# Fitting a minibinder to an Austropuccinia psidii gag domain protein

A site that mixes exposed hydrocarbon with charged groups poses a double problem: a binder must cover the nonpolar surface without stranding the charges beside it. Here the target was a retrotransposon gag domain-containing protein from Austropuccinia psidii MF-1, whose largely helical site placed leucines and isoleucines among serines and lysines. All structures and binding outcomes were computed, not measured.

Target sequence: MKAPECFDGTQPFKVRSFIQYCLLIFHNDLEKFSQERQKVLYATSSLIGRAAKWIKPYLFNLTNQDPNCFLNSWNLFKSELFTLFGDPNEVRKAEAELDSLRMKEGGHFS

Starting 65-residue minibinder: MSKKARLRAALEFIIKNLPEDDPTAKRARDYLEALDNDEISEEDIEDRLDIMSVLVILIIREKNQ

The two are predicted to dock like this:
């Protein structure tokens, strides 16, 4: 499958297609992507420009294996990506859905 | 060593130390081709170097476990 271009955070309408591409990659190698961290690391490797500048401060937390880092959860990573770079209407929807998920799961982040 | 040379070294390390069909290795090869074709601005070189350097660190740690 042809890999899409990297995500630079300048075109809000591309957030969804970037996420969909990542999901396809994960599906094609379920063993590698059985861990949430591996999903986020792959997506991070595809960030450039404005999106790269955003993620850089948080990468240190990944090297320290901080369990509270949002980079350990694909769903939290998706939510942050939509919040910072997405269509405002989709950001509001994603935040509402994430809040509902957190309440339903009692703080569980998987 | 220039930032471009450092980025090239990081990308080459990633390609060498991951399986050929690994999606991150494939991304690294794409970046290396773009770098060799002068398609990456100096600012973008810095950003990619910072991210790829963290990936290099994580690969080294997993091999040392």
């Amino acid at each position: 499958m042809k890999a899409p271009e990297c995500f630079d955070g300048t075109q809000p309408f591309k957030v969804r297609s970037f996420i969909q591409y990542c999901l396809l990659i994960f599906h094609n190698d379920l063993e590698k992507f059985s861990q949430e961290r591996q999903k986020v690391l792959y997506a991070t490797s595809s960030l450039i420009g404005r999106a790269a500048k955003w993620i850089k401060p948080y990468l240190f937390n990944l090297t320290n294996q901080d369990p509270n880092c949002f980079l350990n959860s694909w769903n939290l990573f998706k939510s942050e990506l939509f919040t910072l770079f997405g269509d405002p209407n989709e950001v509001r929807k994603a935040e509402a859905e994430l809040d509902s998920l957190r309440m339903k799961e009692g703080g569980h982040f998987s | 060593m220039s930032k471009k040379a450092r980025l090239r070294a990081a990308l080459e390390f990633i390609i060498k130390n991951l399986p050929e069909d690994d999606p991150t290795a494939k991304r690294a090869r794409d970046y290396l081709e773009a770098l060799d074709n002068d398609e990456i601005s100096e600012e973008d070189i810095e950003d990619r170097l910072d991210i790829m350097s963290v990936l290099v660190i994580l690969i080294i740690r997993e091999k040392n476990q």

The binder met the target mainly through its second and third helices. Each variant was made from the best design so far, called the parent sequence.

## 1. Positions 43 and 55

The variant with E to H at position 43 and L to I at position 55 was predicted to bind far worse than the parent sequence. In helix 3, E43 had formed a salt bridge with target K53, while L55 lay against target L41 and S45. No reliable pose emerged to distinguish lost charge from altered shape.

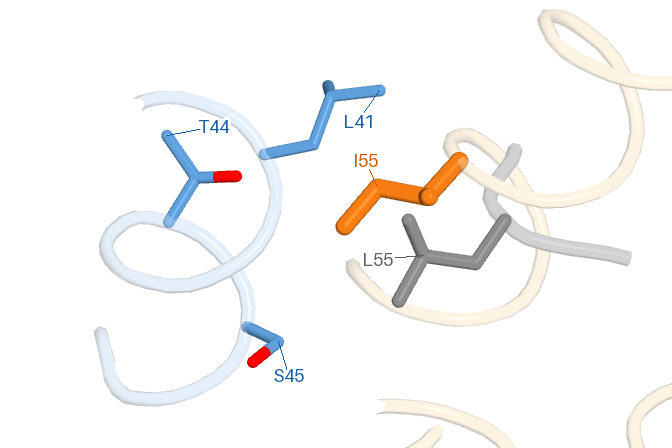
L to I at position 55, with the old side chain gray, the new one orange, and target L41, T44 and S45 blue. Here and below, any dashes link polar atoms that lie close in one sampled model; only those that persist from model to model count as bonds in the text.

## 2. Positions 43 and 55

With E to F at position 43 and L to D at position 55, engagement was expected to be greatly impaired. The binder could not be placed with confidence. Plausibly, removing a partner of target K53 and bringing a carboxylate toward nonpolar target L41 were both costly.

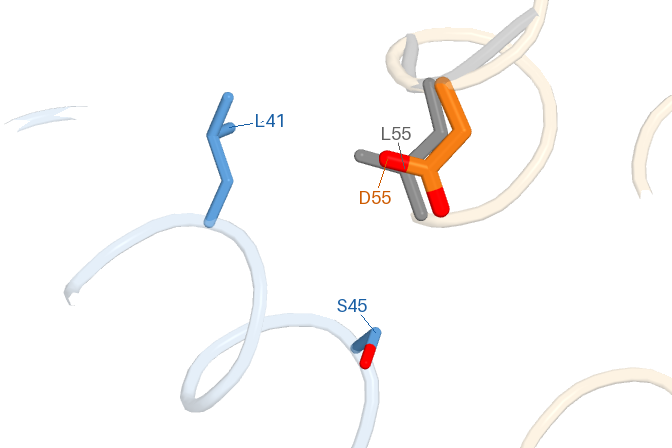
L to D at position 55, laid onto the earlier pose beside target L41 and S45.

## 3. Positions 29, 44, 55 and 61

After R to Q at position 29, D to E at 44, L to I at 55 and R to Q at 61, predicted binding was far worse. R29 and D44 had contributed little contact, but R61 had hydrogen-bonded to the backbone of target T63. As with both earlier replacements of L55, the pose was uncertain.

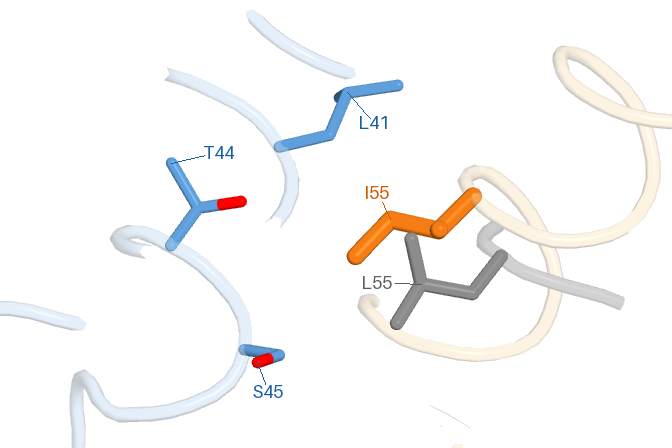
L to I at position 55, near target L41, T44 and S45.

## 4. Positions 24 and 61

Set against the parent sequence, T to I at position 24 with R to E at position 61 gave superior predicted binding. In helix 2, T24 had only grazed the target, whereas I24 packed against target L41 and Y42. E61 gave up the hydrogen bond to target T63. The new hydrophobic packing was the likelier benefit, although neither edit was tested alone. Both were carried forward.

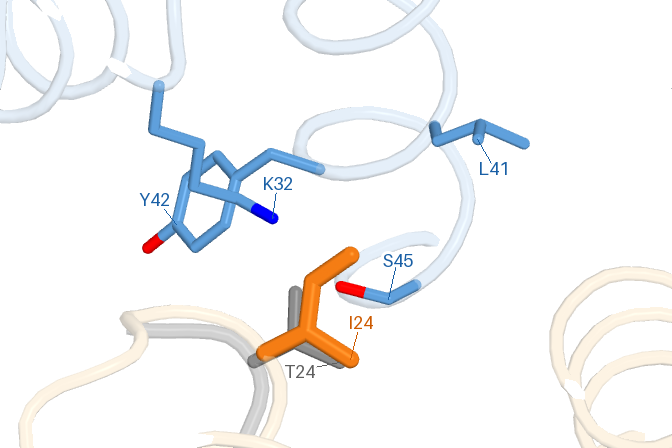
T to I at position 24, among target K32, L41, Y42 and S45.

## 5. Positions 30, 54, 58 and 62

With D to E at position 30, V to S at 54, L to M at 58 and E to G at 62, modelled engagement was severely impaired. S54 still touched target L59, and M58 still reached target L41, L62 and T63, so the contacts did not explain the decline. Serine's polarity or glycine's poor helix propensity may have mattered.

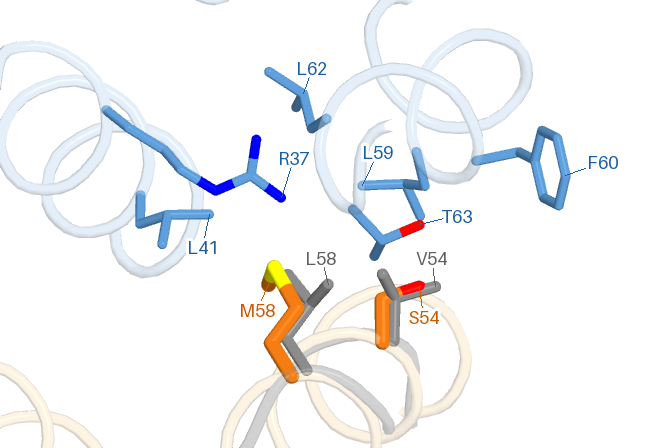
L to M at position 58 and V to S at 54, near target L41, L59, L62 and T63.

## 6. Positions 24, 47, 52 and 55

Predicted binding after I to T at position 24, D to E at 47, M to S at 52 and L to Q at 55 was much worse. Three nonpolar side chains that had covered target L41, Y42 and S45 became polar, and the acid bridging target K53 and K56 grew longer. No dependable pose remained.

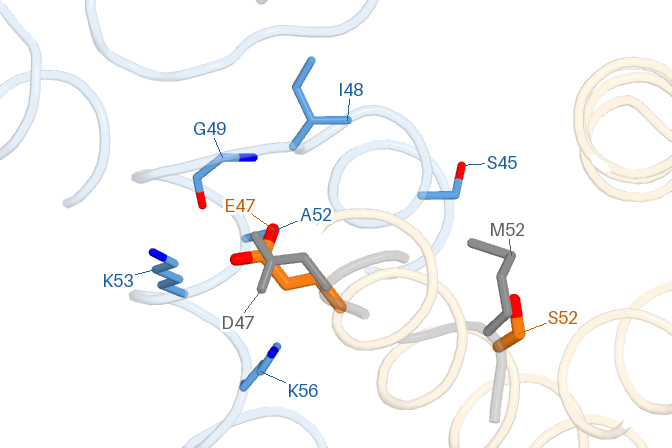
D to E at position 47 and M to S at 52, near target S45, K53 and K56.

## 7. Positions 31, 47, 51 and 62

The variant with Y to W at position 31, D to Q at 47, I to H at 51 and E to Y at 62 was computed to be far inferior. Its placement was unresolved. Neutral Q47 could not retain the salt bridges, and polar H51 probably suited target T44, A52 and I55 less well than isoleucine had. W31 also lacked the hydroxyl available for bonding to the backbone of target S45.

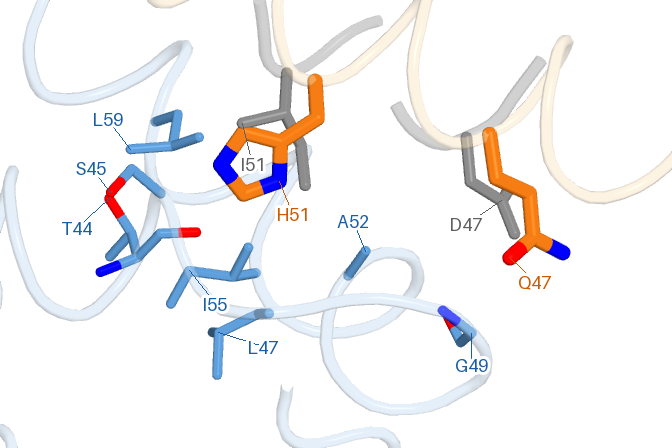
I to H at position 51 and D to Q at 47, near target T44, A52 and I55.

## 8. Positions 24, 43, 47 and 54

With I to N at position 24, E to I at 43, D to S at 47 and V to S at 54, engagement was expected to suffer greatly. The edits removed both acids paired with target K53 and stripped hydrocarbon from positions facing target L41, Y42 and L59. The model found no trustworthy arrangement.

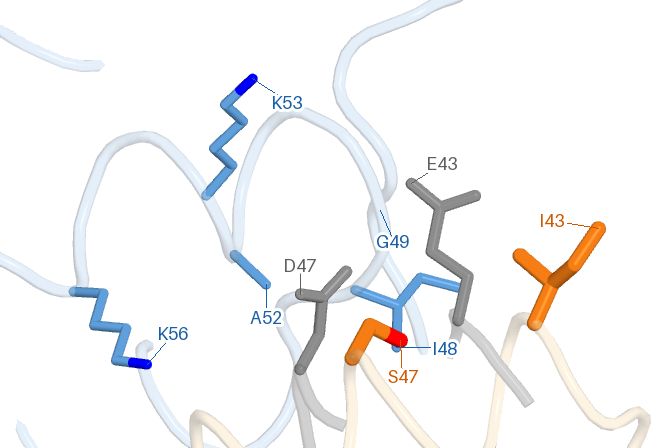
D to S at position 47 and E to I at 43, near target A52, K53 and K56.

## 9. Positions 22, 24, 50 and 58

After D to G at position 22, I to V at 24, D to L at 50 and L to Q at 58, predicted binding was far worse. D22 and D50 had paired with target K32 and K56, respectively. An amide may have fitted poorly where L58 had met target L41, L62 and T63, but the uncertain pose left the cause open.

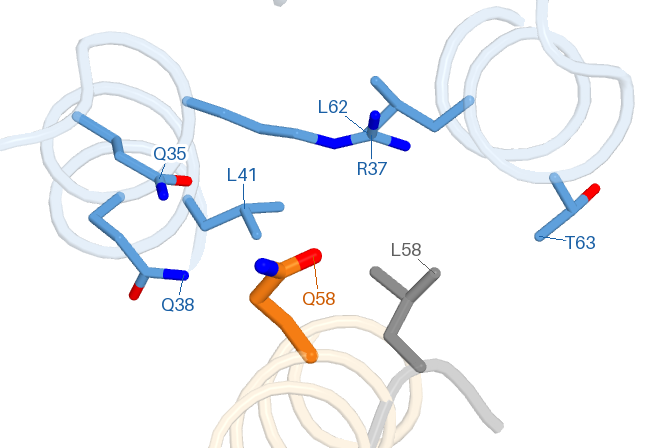
L to Q at position 58, near target L41, L62 and T63.

## 10. Positions 27 and 58

Compared with the parent sequence, R to M at position 27 with L to V at position 58 gave far inferior predicted binding. From helix 2, R27 had formed a salt bridge with target E5 and a hydrogen bond with target S46. M27 merely rested against target Y42, and the shorter V58 lost leucine's packing. The binder shifted, separating its D22 from target K32.

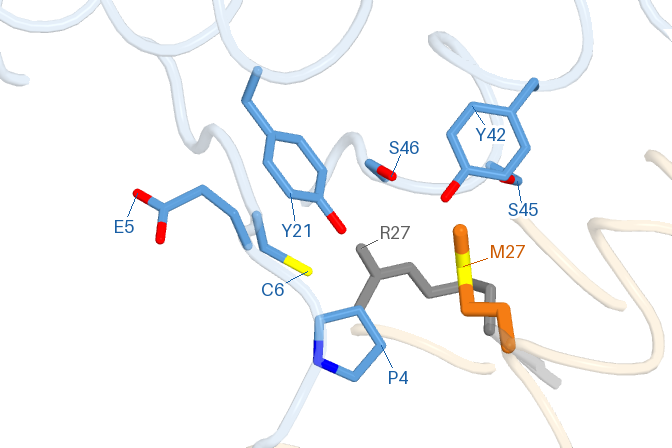
R to M at position 27, near target E5, Y42 and S46.

## 11. Positions 27, 44, 54 and 55

With R to M at position 27, D to E at 44, V to T at 54 and L to I at 55, modelled engagement was sharply impaired. T54 and I55 still contacted the target, but the pose shifted again. M27 lay against target P4 and Y42, apparently a poor exchange for arginine's polar bonds.

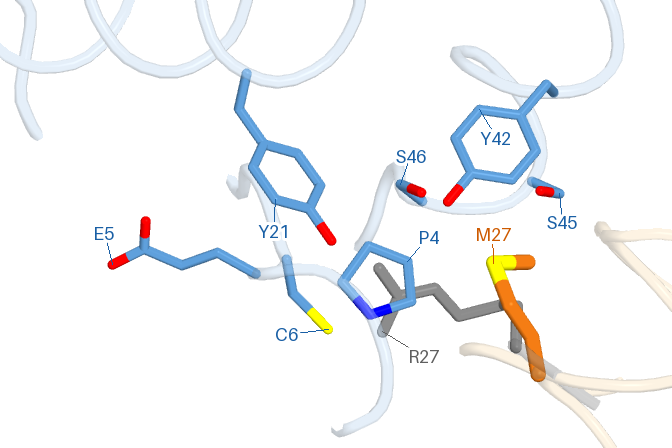
R to M at position 27, near target P4, E5 and Y42.

## 12. Positions 27, 31, 40 and 58

Predicted binding after R to M at position 27, Y to K at 31, I to M at 40 and L to V at 58 was far worse. K31 preserved the hydrogen bond to the backbone of target S45, but neither it nor M27 reached target C6. V58 retained only target L41, and loop residue 40 stayed outside the interface.

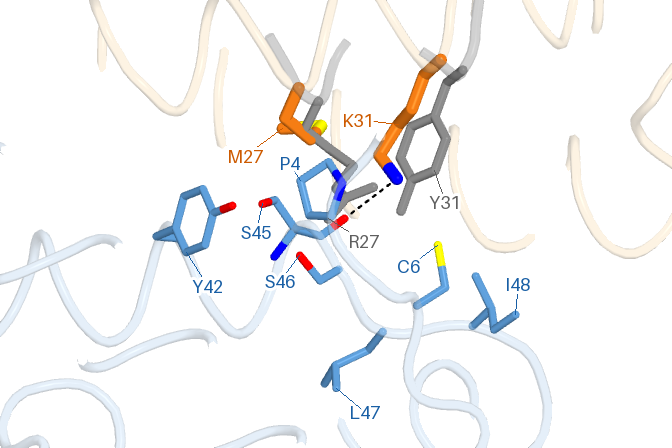
R to M at position 27 and Y to K at 31, near target C6, S45 and S46.

## 13. Positions 27 and 52

The variant with R to M at position 27 and M to F at position 52 was computed to bind much more poorly. F52 scarcely reached target S45, against which M52 had packed. M27 touched target P4, Y42, S45 and S46 without hydrogen bonding, suggesting that contact alone could not replace a guanidinium group.

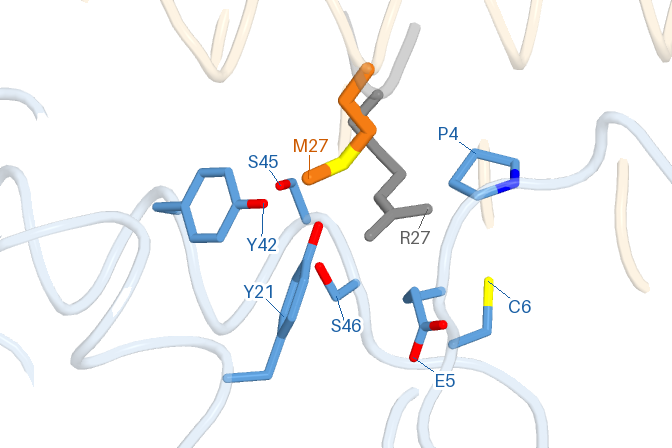
R to M at position 27, among target P4, Y42, S45 and S46.

## 14. Positions 27 and 50

With R to M at position 27 and D to A at position 50, engagement was predicted to be greatly impaired. Both new side chains touched the target, but the salt bridges from these positions to target E5 and K56 vanished. New hydrogen bonds from binder R48 to the backbone of target S45 and L47 evidently did not compensate.

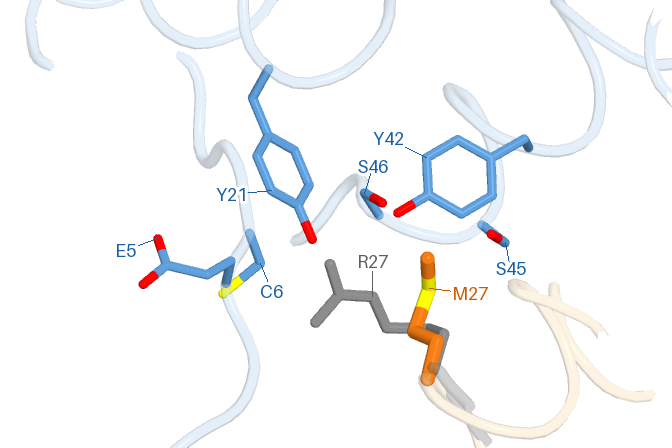
R to M at position 27, near target E5, Y42, S45 and S46.

## 15. Positions 50, 55, 58 and 61

After D to A at position 50, L to I at 55, L to V at 58 and E to Q at 61, predicted binding was much worse. A50 only brushed target K56, and V58 kept target L62 but lost L41 and T63. Binder I55 actually gained contacts, so any penalty there may have come from its beta-branched shape, which helices accommodate less readily.

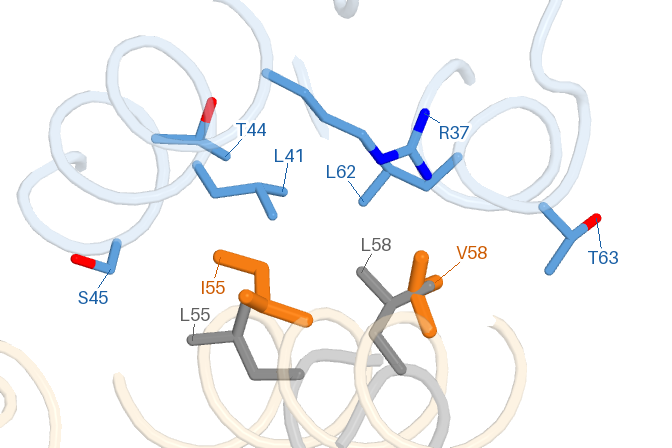
L to V at position 58 and L to I at 55, near target L41, L62 and T63.

## 16. Positions 47, 50, 51 and 57

The variant with D to Y at position 47, D to E at 50, and I to L at both 51 and 57 showed far inferior modelled binding. No convincing pose was obtained. Y47 removed a charge between target K53 and K56, while L51 reshaped a side chain that had fitted target T44, A52 and I55.

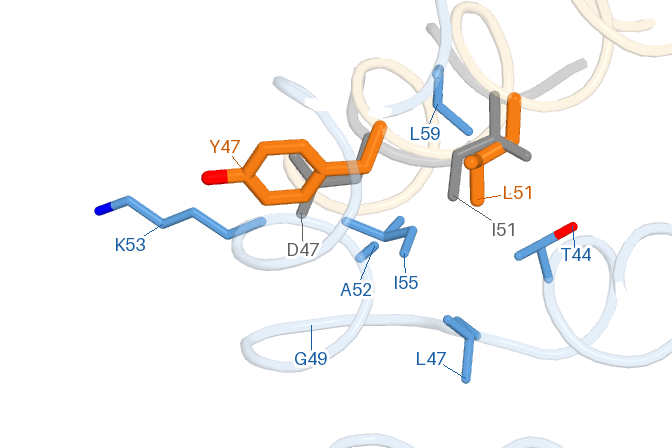
I to L at position 51 and D to Y at 47, near target T44, A52, K53 and I55.

## 17. Positions 22, 27, 51 and 61

With D to E at position 22, R to K at 27, I to N at 51 and E to L at 61, engagement was expected to be severely impaired. K27 kept arginine's charge without its hydrogen-bonding geometry, and N51 put an amide where isoleucine had met target A52 and I55. Either could have contributed, but the pose was too doubtful to tell.

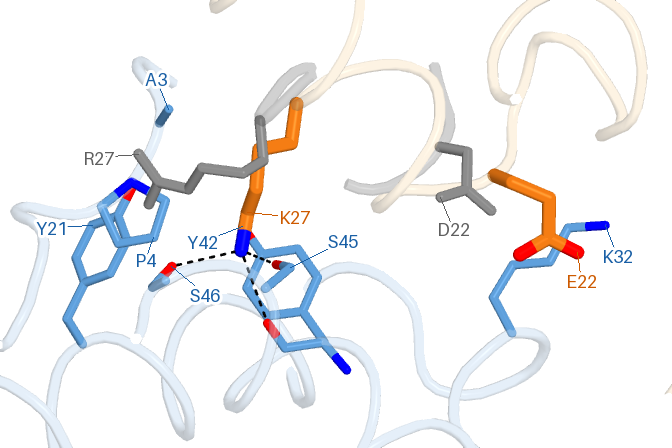
R to K at position 27 and D to E at 22, near target K32, Y42 and S46.

## 18. Positions 1, 31, 48 and 50

Predicted binding after M to P at position 1, Y to F at 31, R to Q at 48 and D to A at 50 was better than that of the parent sequence. F31 exchanged contact with target C6 and the bond to target S45 for nonpolar packing against target M1 and I48. Q48 hydrogen-bonded to the backbone of target L47, whereas R48 had hardly made contact.

These gains may have outweighed the lost salt bridge at position 50, where alanine still touched target K56. Binder P1 made no lasting contact. No edit could be credited alone, and all four were carried forward.

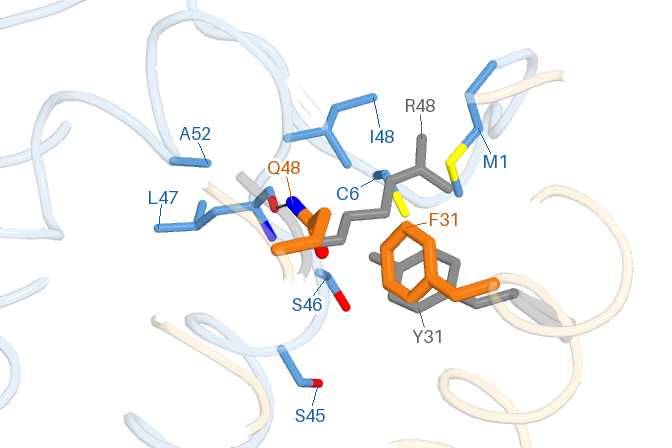
Y to F at position 31 and R to Q at 48, near target M1, S45, L47 and I48.

## What the target favored

Variant 18, which inherited the edits of variant 4, was the best design and was predicted to bind far better than the start.

Final sequence: PSKKARLRAALEFIIKNLPEDDPIAKRARDFLEALDNDEISEEDIEDQLAIMSVLVILIIEEKNQ

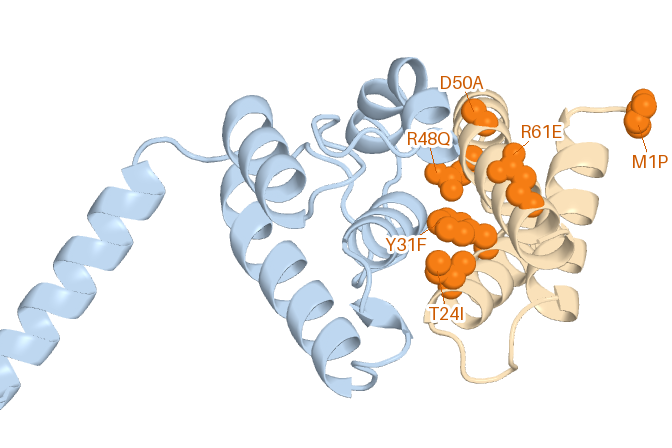
The final complex, with the target pale blue, the binder pale orange, and side chains that differ from the start as orange spheres.

On binder helix 2, the predictions favored nonpolar P23 and I24 against target Y42 and its neighbors, and F31 against target M1 and I48. Between them, binder R27 hydrogen-bonded to target Y42 and S46. On helix 3, they favored acids at positions 43 and 47 for the target's lysines, a hydrogen-bonding Q48, and a hydrophobic stripe of I51, V54, L55 and L58 across target L41, I55, L59 and L62. The salt bridge from binder position 50 and the hydrogen bond from position 61 were dispensable in the combinations that improved.

Because edits always came in groups, these preferences remained inferences. Within that limit, the predictions argued against replacing binder R27, neutralizing positions 43 or 47, making position 24 or the stripe polar, or exchanging L55 and L58 for beta-branched residues.